# Mutations in a nanobody against a NifU C-terminal domain protein

The target was a bacterial NIF system FeS cluster assembly NifU C-terminal domain-containing protein.

Target sequence: MAIARRVEEALSDVRRALVADGYELAVQDLPGGTLRIQIEAGPQACAECLVPKEVMLEILRASLDGLFHVGTLELLYPGDVSQMNGGDHA

Starting nanobody, numbered sequentially: QVQLQESGGGLVQPGGSLRLSCAASGTTISSRNLGWYRQAPGKERELVASIFRAGITTYAESVEGRFTISRDNVKNTLYLQMNSLKPEDTAMYYCRDLYTMSWGQGTQVTVSS

Co-folded model of the target and the binder:
């Protein structure tokens, strides 16, 4: 409960920035303590507006730093996802 | 060629304030994704604040509420206002264009009594 709320708060500004450039951000709490963050391009996405993946990881780590029990962060950029595991997204 | 020049660092007491500047030349900073990083001795460089092209800002948890990133498109300059400074804020501070991955030379901030 408290971790989920803190993650949502920590990501709210990043989500707003991505939405402004035509992207969507989804969060999935995976088994084993992995937090998966998936960024997908919408119909109007600005490809040149999206920072390099390494930079986005730095932004996310900075925003999520100090969160209790956050283990591994997995970031998926547009085109990284070929098949969703666990049956939660097809 | 993009060139970034940081300034405004110095020695300050705990609880004090400093304003860092990052002057850009060779490009305009309007509508760009920009950030401030810092590197303390013996540590990895870390992002402390970013400003996205739409004007939305993000902050590392350790500085949220104390630091404010902003830019002046007329002066082509990025700023970091640092308030309520703590000894753990001691570091070399760098500005960066997050899309083109351009770095500045850095400015030292030392928080010590």
């Amino acid at each position: 409960m408290a971790i989920a709320r803190r993650v949502e708060e920590a990501l709210s500004d990043v989500r707003r920035a991505l939405v402004a450039d035509g992207y969507e951000l989804a969060v999935q709490d995976l088994p084993g303590g992995t937090l998966r963050i998936q960024i997908e391009a919408g119909p109007q996405a600005c490809a040149e507006c999206l920072v390099p993946k390494e930079v986005m990881l730095e932004i996310l780590r900075a925003s999520l730093d100090g969160l209790f029990h956050v283990g591994t962060l997995e970031l998926l950029y547009p085109g990284d996802v070929s098949q969703m595991n666990g049956g939660d997204h097809a | 060629q993009v060139q970034l020049q940081e300034s405004g660092g110095g020695l300050v007491q705990p609880g004090g304030s400093l304003r860092l500047s990052c002057a850009a030349s060779g490009t305009t900073i309007s509508s760009r994704n920009l950030g401030w990083y810092r590197q303390a001795p013996g540590k990895e460089r870390e992002l402390v604040a970013s400003i996205f092209r739409a004007g939305i800002t993000t902050y590392a948890e350790s500085v949220e509420g104390r630091f404010t990133i902003s830019r002046d498109n007329v002066k082509n300059t990025l700023y970091l206002q640092m308030n309520s400074l703590k000894p753990e804020d001691t570091a070399m501070y760098y500005c960066r264009d997050l899309y083109t991955m351009s770095w500045g030379q850095g400015t030292q901030v030392t928080v010590s009594s």

All structures and binding effects described here, however plausible, were computed rather than measured.

## Serine 50 to threonine, phenylalanine 52 to leucine, arginine 53 to serine

In the binder's CDR2, Ser50 grazed target Ile59, Phe52 packed against Ala17 and Ile59, and Arg53 lay against Cys49 and formed a salt bridge with Asp21. According to the structural model, these mutations greatly decreased binding. No reliable pose emerged, perhaps because an aromatic ring and a charge were removed together. The starting design remained the incumbent.

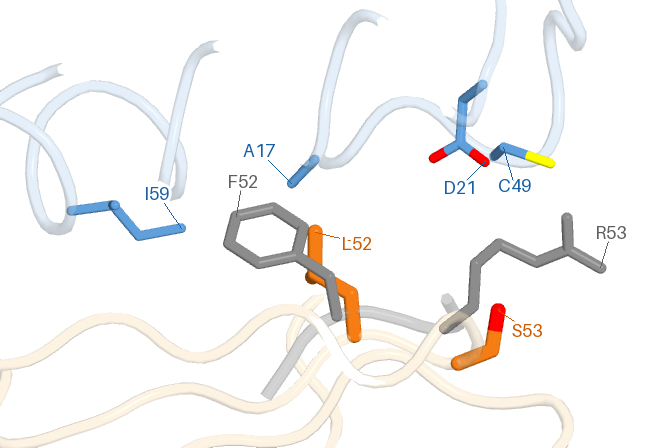
Phenylalanine 52 to leucine and arginine 53 to serine, overlaid on the earlier pose near target Ala17, Asp21, Cys49 and Ile59 (old side chains gray, new orange, target blue). These views use one predicted model apiece and draw its polar contacts as dashes; a bond that most other predictions lack is treated as absent in the text.

## Phenylalanine 52 to lysine

The binder's Phe52 spanned target Ala17 and Ile59. Predicted affinity following this mutation turned out far lower. The variant could not be placed confidently, probably because a charged amine suits these nonpolar helical residues poorly.

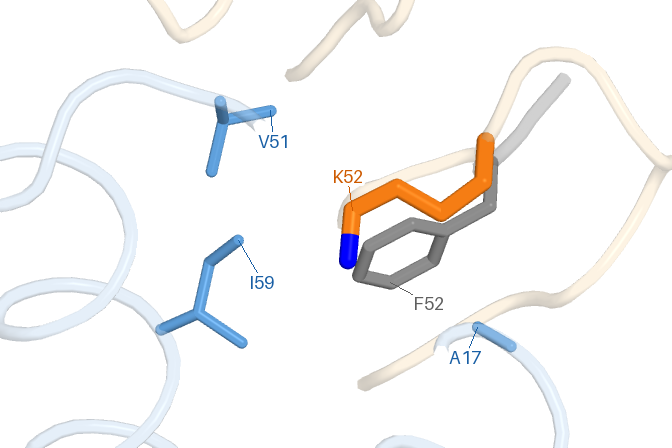
Phenylalanine 52 to lysine, overlaid on the earlier pose near target Ala17, Val51 and Ile59.

## Threonine 58 to glutamate

Thr58 of CDR2 lightly touched target Asp13, Val14, Ile59 and Ser63. With this mutation, the binder's computed affinity fell sharply. No dependable pose was found, and the longer side chain may have been hard to accommodate.

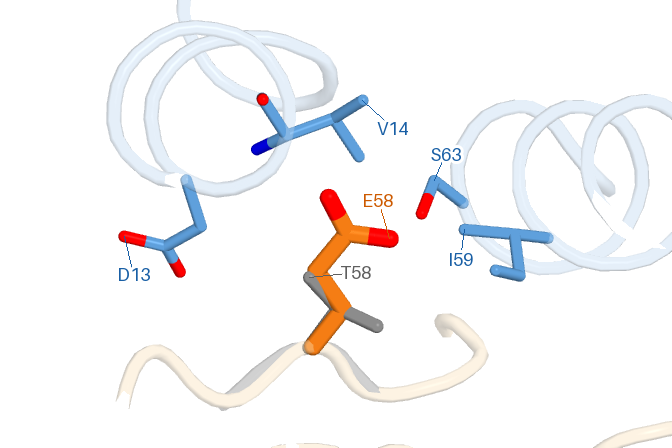
Threonine 58 to glutamate, overlaid on the earlier pose near target Asp13, Val14, Ile59 and Ser63.

## Isoleucine 56 to leucine

Ile56 of CDR2 rested on the target helix at Asp13, Arg16 and Ala17. Leucine was tried, and modelled binding dropped. It lost Arg16, while binder Asn33 and Arg53 gave up packing on Val51 and Asp21, respectively. New hydrogen bonds to target Asp21 and Ala20 apparently did not compensate, suggesting that isoleucine's shape fitted better.

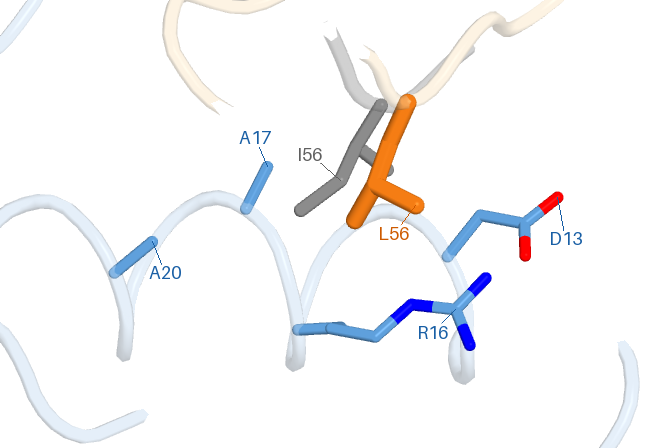
Isoleucine 56 to leucine, with target Asp13, Arg16, Ala17 and Ala20.

## Alanine 54 to serine, threonine 57 to alanine, methionine 101 to lysine

In CDR2, Ala54 brushed target Ala20 and Thr57 brushed Asp13; in CDR3, Met101 packed on Pro52. The structural model indicated that these mutations increased binding, and the variant became the incumbent. Ser54 and Ala57 made only light contacts, whereas Lys101 kept Pro52 and added a salt bridge to target Glu54. That pairing was a plausible cause, although no mutation was tested alone.

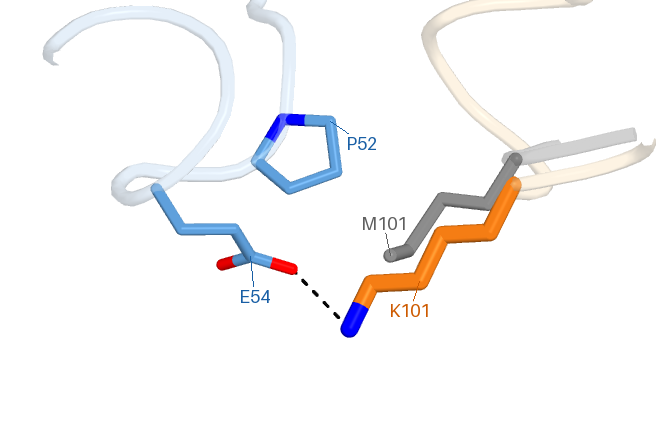
Methionine 101 to lysine, with target Pro52 and Glu54.

## Leucine 98 to threonine

Leu98 of CDR3 packed against target Val55. Affinity following the mutation was predicted to be lower, and the incumbent stayed. Thr98 touched both Val51 and Val55, but binder Arg53 lost its packing on Asp21. A short side chain branched next to the backbone may have fitted the valines less well.

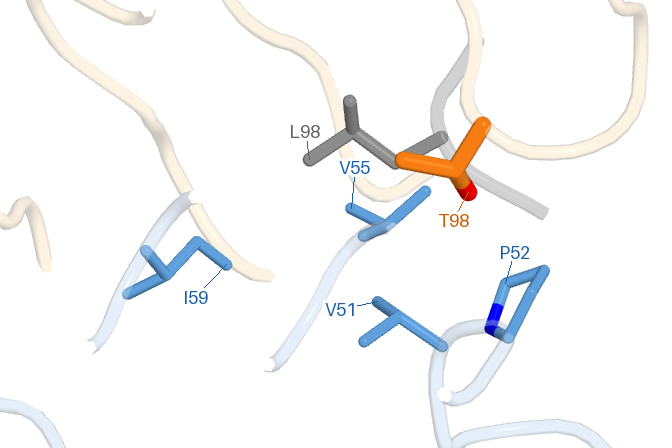
Leucine 98 to threonine, with target Val51, Pro52, Val55 and Ile59.

## Asparagine 33 to valine, phenylalanine 52 to valine, serine 54 to phenylalanine

Asn33 of CDR1 hydrogen-bonded to the target's Cys49 backbone and touched Val51. Binder Phe52 covered Ala17 and Ile59, and Ser54 skimmed Ala17 and Ala20. Once the binder was modified, its predicted affinity fell steeply, and no credible pose remained. Losing the hydrogen bond, losing the ring or adding bulk could each have contributed.

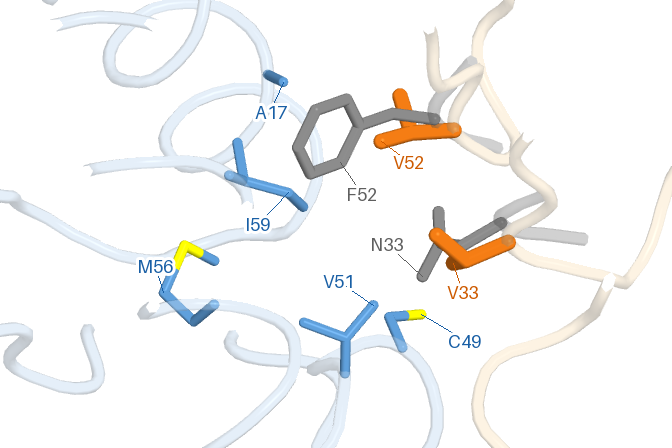
Phenylalanine 52 and asparagine 33 to valine, overlaid on the earlier pose near target Ala17, Cys49, Val51 and Ile59.

## Threonine 58 to tyrosine, arginine 96 to histidine, leucine 98 to tryptophan

Binder Thr58 now packed on target Asp13 and Val14. In CDR3, Arg96 formed a salt bridge with target Glu58, and Leu98 met Val55. The three mutations were tried together, and binding dropped greatly in the model. The pose was uncertain, possibly because two large rings arrived as a charge pair was removed.

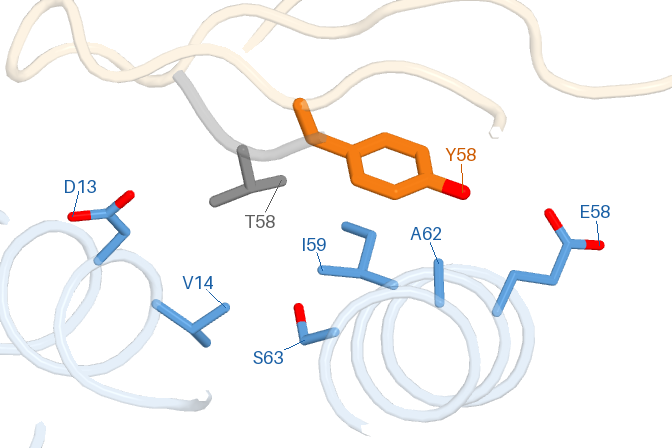
Threonine 58 to tyrosine, with target Asp13, Val14, Ile59 and Ser63.

## Arginine 96 to tyrosine

The binder's Arg96 paired with target Glu58. According to the model, this mutation alone greatly decreased binding. Tyr96 packed on Val55 but could not replace the salt bridge, which suggested that the positive charge mattered.

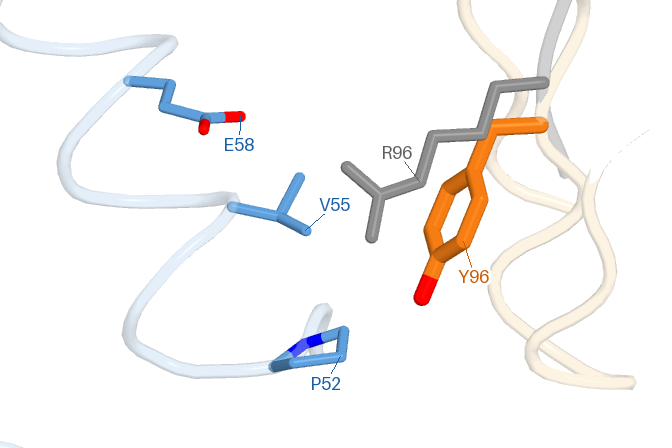
Arginine 96 to tyrosine, with target Pro52, Val55 and Glu58.

## Serine 50 to arginine, tyrosine 59 to serine, tyrosine 99 to arginine

Binder Ser50 lay just within reach of target Ile59, and binder Tyr59 grazed Ala62 and Ser63. Tyr99 of CDR3 rested on Glu48. Computed affinity following these mutations turned out far lower, with no trustworthy pose. Arg50 may have crowded the interface, but its effect was not isolated.

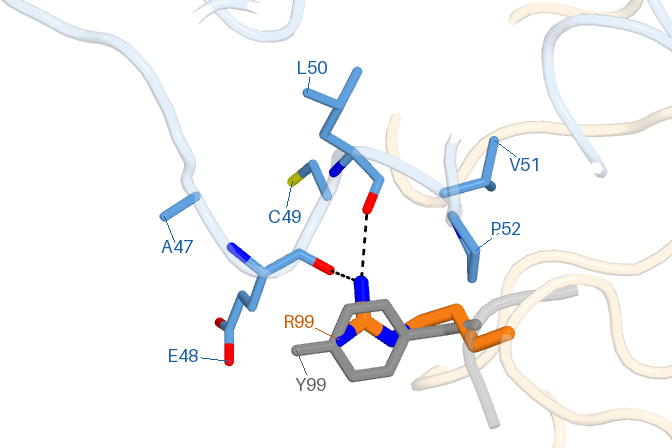
Tyrosine 99 to arginine, with the target segment from Ala47 to Pro52.

## Tyrosine 99 to phenylalanine

The binder's Tyr99 packed against Glu48 of the target. With this mutation, predicted affinity held about steady, and the incumbent was retained. Phe99 contacted the loop residues Leu50 and Pro52 instead, while binder Ala60 gained packing on Ala62 and Arg53 lost it on Asp21. The hydroxyl appeared dispensable.

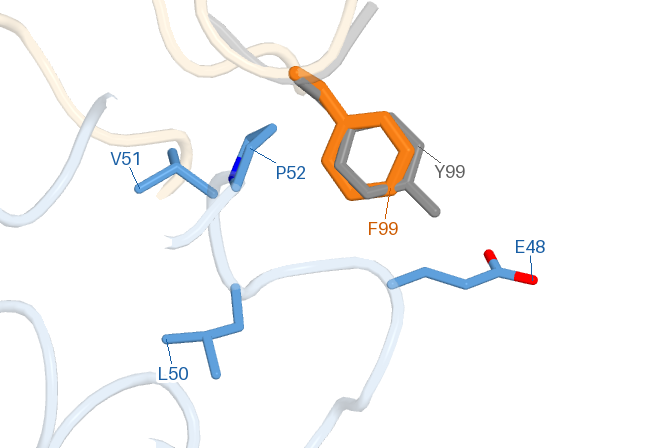
Tyrosine 99 to phenylalanine, with target Glu48, Leu50, Val51 and Pro52.

## Arginine 53 to lysine, serine 54 to valine, isoleucine 56 to phenylalanine

Binder Arg53 engaged target Asp21 and Cys49, Ser54 skimmed Ala17 and Ala20, and Ile56 lay on Asp13, Arg16 and Ala17. When these mutations were tried, modelled binding dropped. Lys53 kept the Asp21 salt bridge and Val54 packed on Ala17, but the pose shifted, with Phe56 against Asp13, Val14 and Ile59. Framework Tyr37 lost its hydrogen bond and packing with target Glu58, which may have outweighed the new contacts.

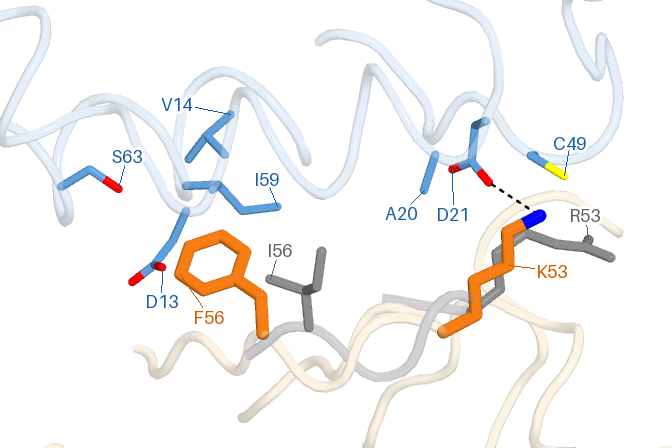
Isoleucine 56 to phenylalanine and arginine 53 to lysine, with target Asp13, Val14, Ala20, Asp21 and Ile59.

## Threonine 58 to aspartate

Binder Thr58 sat against target Asp13 and Val14. The structural model suggested that this mutation left binding essentially unaffected, and it was not carried forward. Asp58 hydrogen-bonded to Ser63, perhaps offsetting repulsion from nearby Asp13. Glutamate's earlier penalty therefore seemed to reflect length more than charge alone.

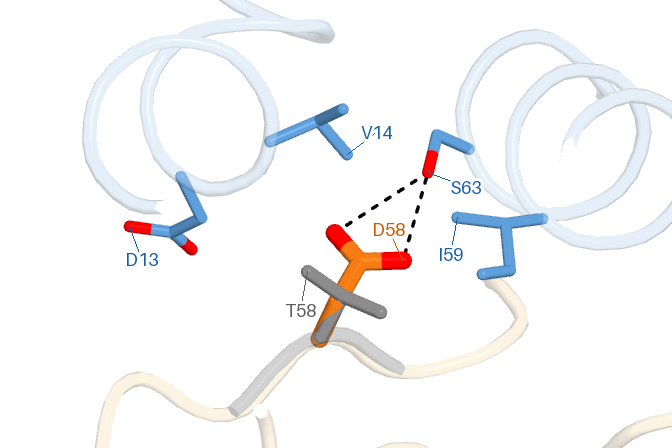
Threonine 58 to aspartate, with target Asp13, Val14, Ile59 and Ser63.

## Serine 50 to lysine, serine 54 to phenylalanine, tyrosine 99 to tryptophan

Binder Ser50 made slight contact with target Ile59, as did Ser54 with Ala17 and Ala20, while Tyr99 packed on Glu48. Predicted affinity after these mutations was much lower. The binder adopted a different pose: Lys50 hydrogen-bonded to the Glu48 backbone, Phe54 met Val14, Ala17, Met56 and Ile59, and Trp99 met Asp21 and Cys46. The larger side chains were perhaps incompatible with the original arrangement.

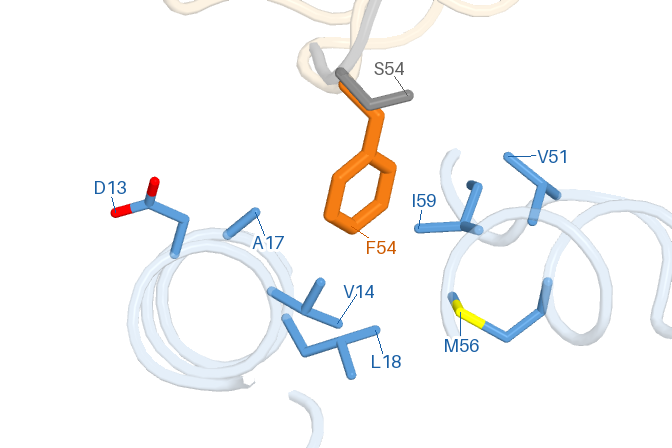
Serine 54 to phenylalanine, with the old binder overlaid on the new pose near target Val14, Ala17, Met56 and Ile59.

## Leucine 98 to isoleucine

The binder's Leu98 rested on target Val55. With this mutation, computed affinity fell sharply. Ile98 touched Val51 and Val55, and binder Tyr99 gained packing on Pro52 and hydrogen bonds to the Glu48 and Cys49 backbones. These contacts did not explain the loss. Isoleucine, like threonine, branches at the beta carbon, which this position may tolerate poorly.

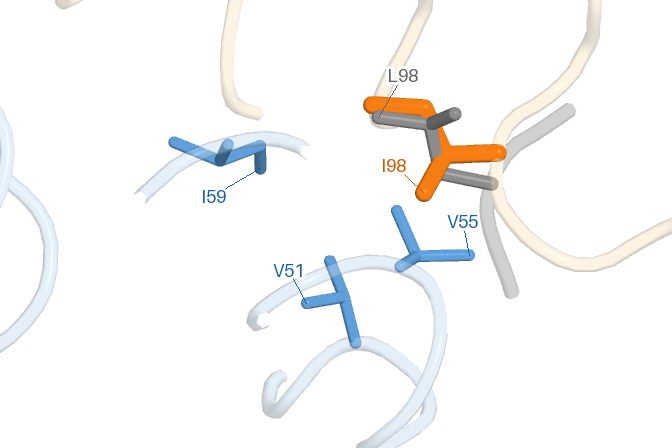
Leucine 98 to isoleucine, with target Val51, Val55 and Ile59.

## Tyrosine 99 to histidine

Binder Tyr99 leaned on target Glu48. Histidine was tried, and binding rose in the model, making this variant the incumbent. His99 packed on Val51 and Pro52, although binder Arg53 lost its packing on Asp21. The smaller ring may have fitted this loop more closely than tyrosine or phenylalanine.

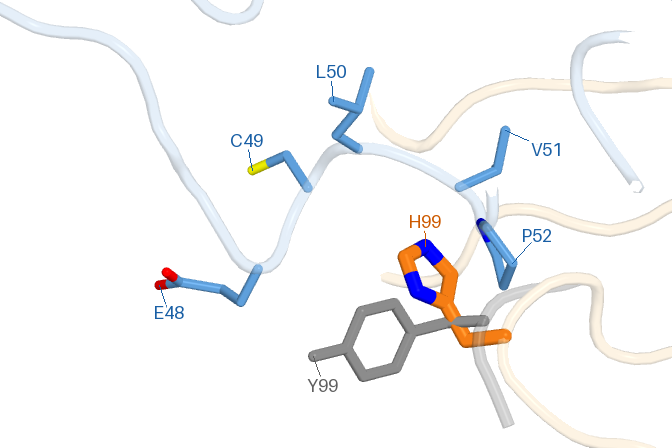
Tyrosine 99 to histidine, with the target segment from Glu48 to Pro52.

## Asparagine 33 to isoleucine

Binder Asn33 hydrogen-bonded to the target's Cys49 backbone and packed on Val51. According to the model, this mutation decreased binding, so the incumbent stood. Ile33 touched both residues but could not form the hydrogen bond. A new bond from binder His99 to the Glu48 backbone apparently did not make up for it.

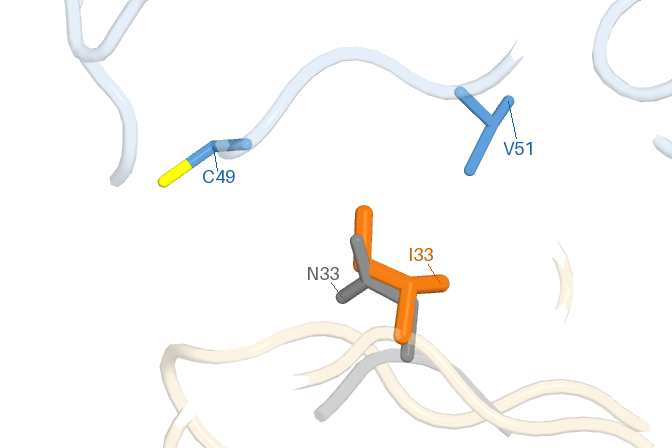
Asparagine 33 to isoleucine, with target Cys49 and Val51.

## Final design

The best design combined alanine 54 to serine, threonine 57 to alanine, methionine 101 to lysine and tyrosine 99 to histidine. It had a confidently modelled interface and was predicted to bind far better than the starting nanobody.

Final sequence: QVQLQESGGGLVQPGGSLRLSCAASGTTISSRNLGWYRQAPGKERELVASIFRSGIATYAESVEGRFTISRDNVKNTLYLQMNSLKPEDTAMYYCRDLHTKSWGQGTQVTVSS

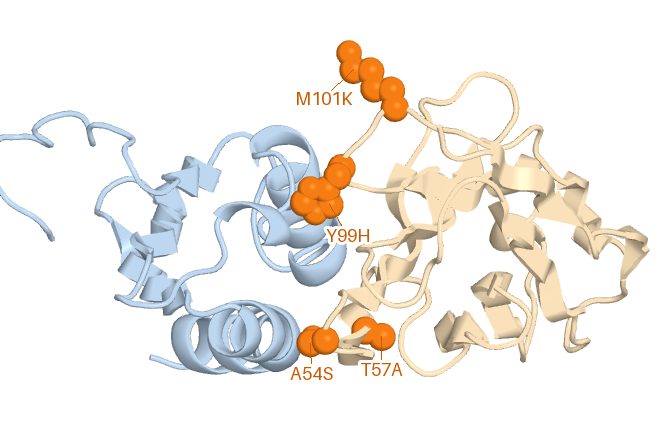
The final complex, with the target pale blue, the binder pale orange and the mutated side chains as orange spheres.

## What the predictions favored

On the target's helices, the predictions favored an aromatic Phe52 over Ala17 and Ile59, and Ile56 against Asp13, Arg16 and Ala17. Target Glu58 was best met by the positive Arg96, supported by a hydrogen bond from Tyr37 and packing from Leu47. Binder Glu61 added a backbone hydrogen bond to Ala62.

Around the target's loop, they favored the polar Asn33 at the Cys49 backbone, Leu98 on Val51 and Val55, and the compact His99 ring on Val51 and Pro52. Binder Arg53 still packed on Cys49, but neither its salt bridge nor that of Lys101 was evident in the final model, leaving their value uncertain.

Choices to avoid in the binder were lysine at 52, long side chains at 58, beta-branched residues at 98 and loss of the charge at 96. Enlarging positions 50 and 54 was also disfavored, though only ever tested alongside other mutations.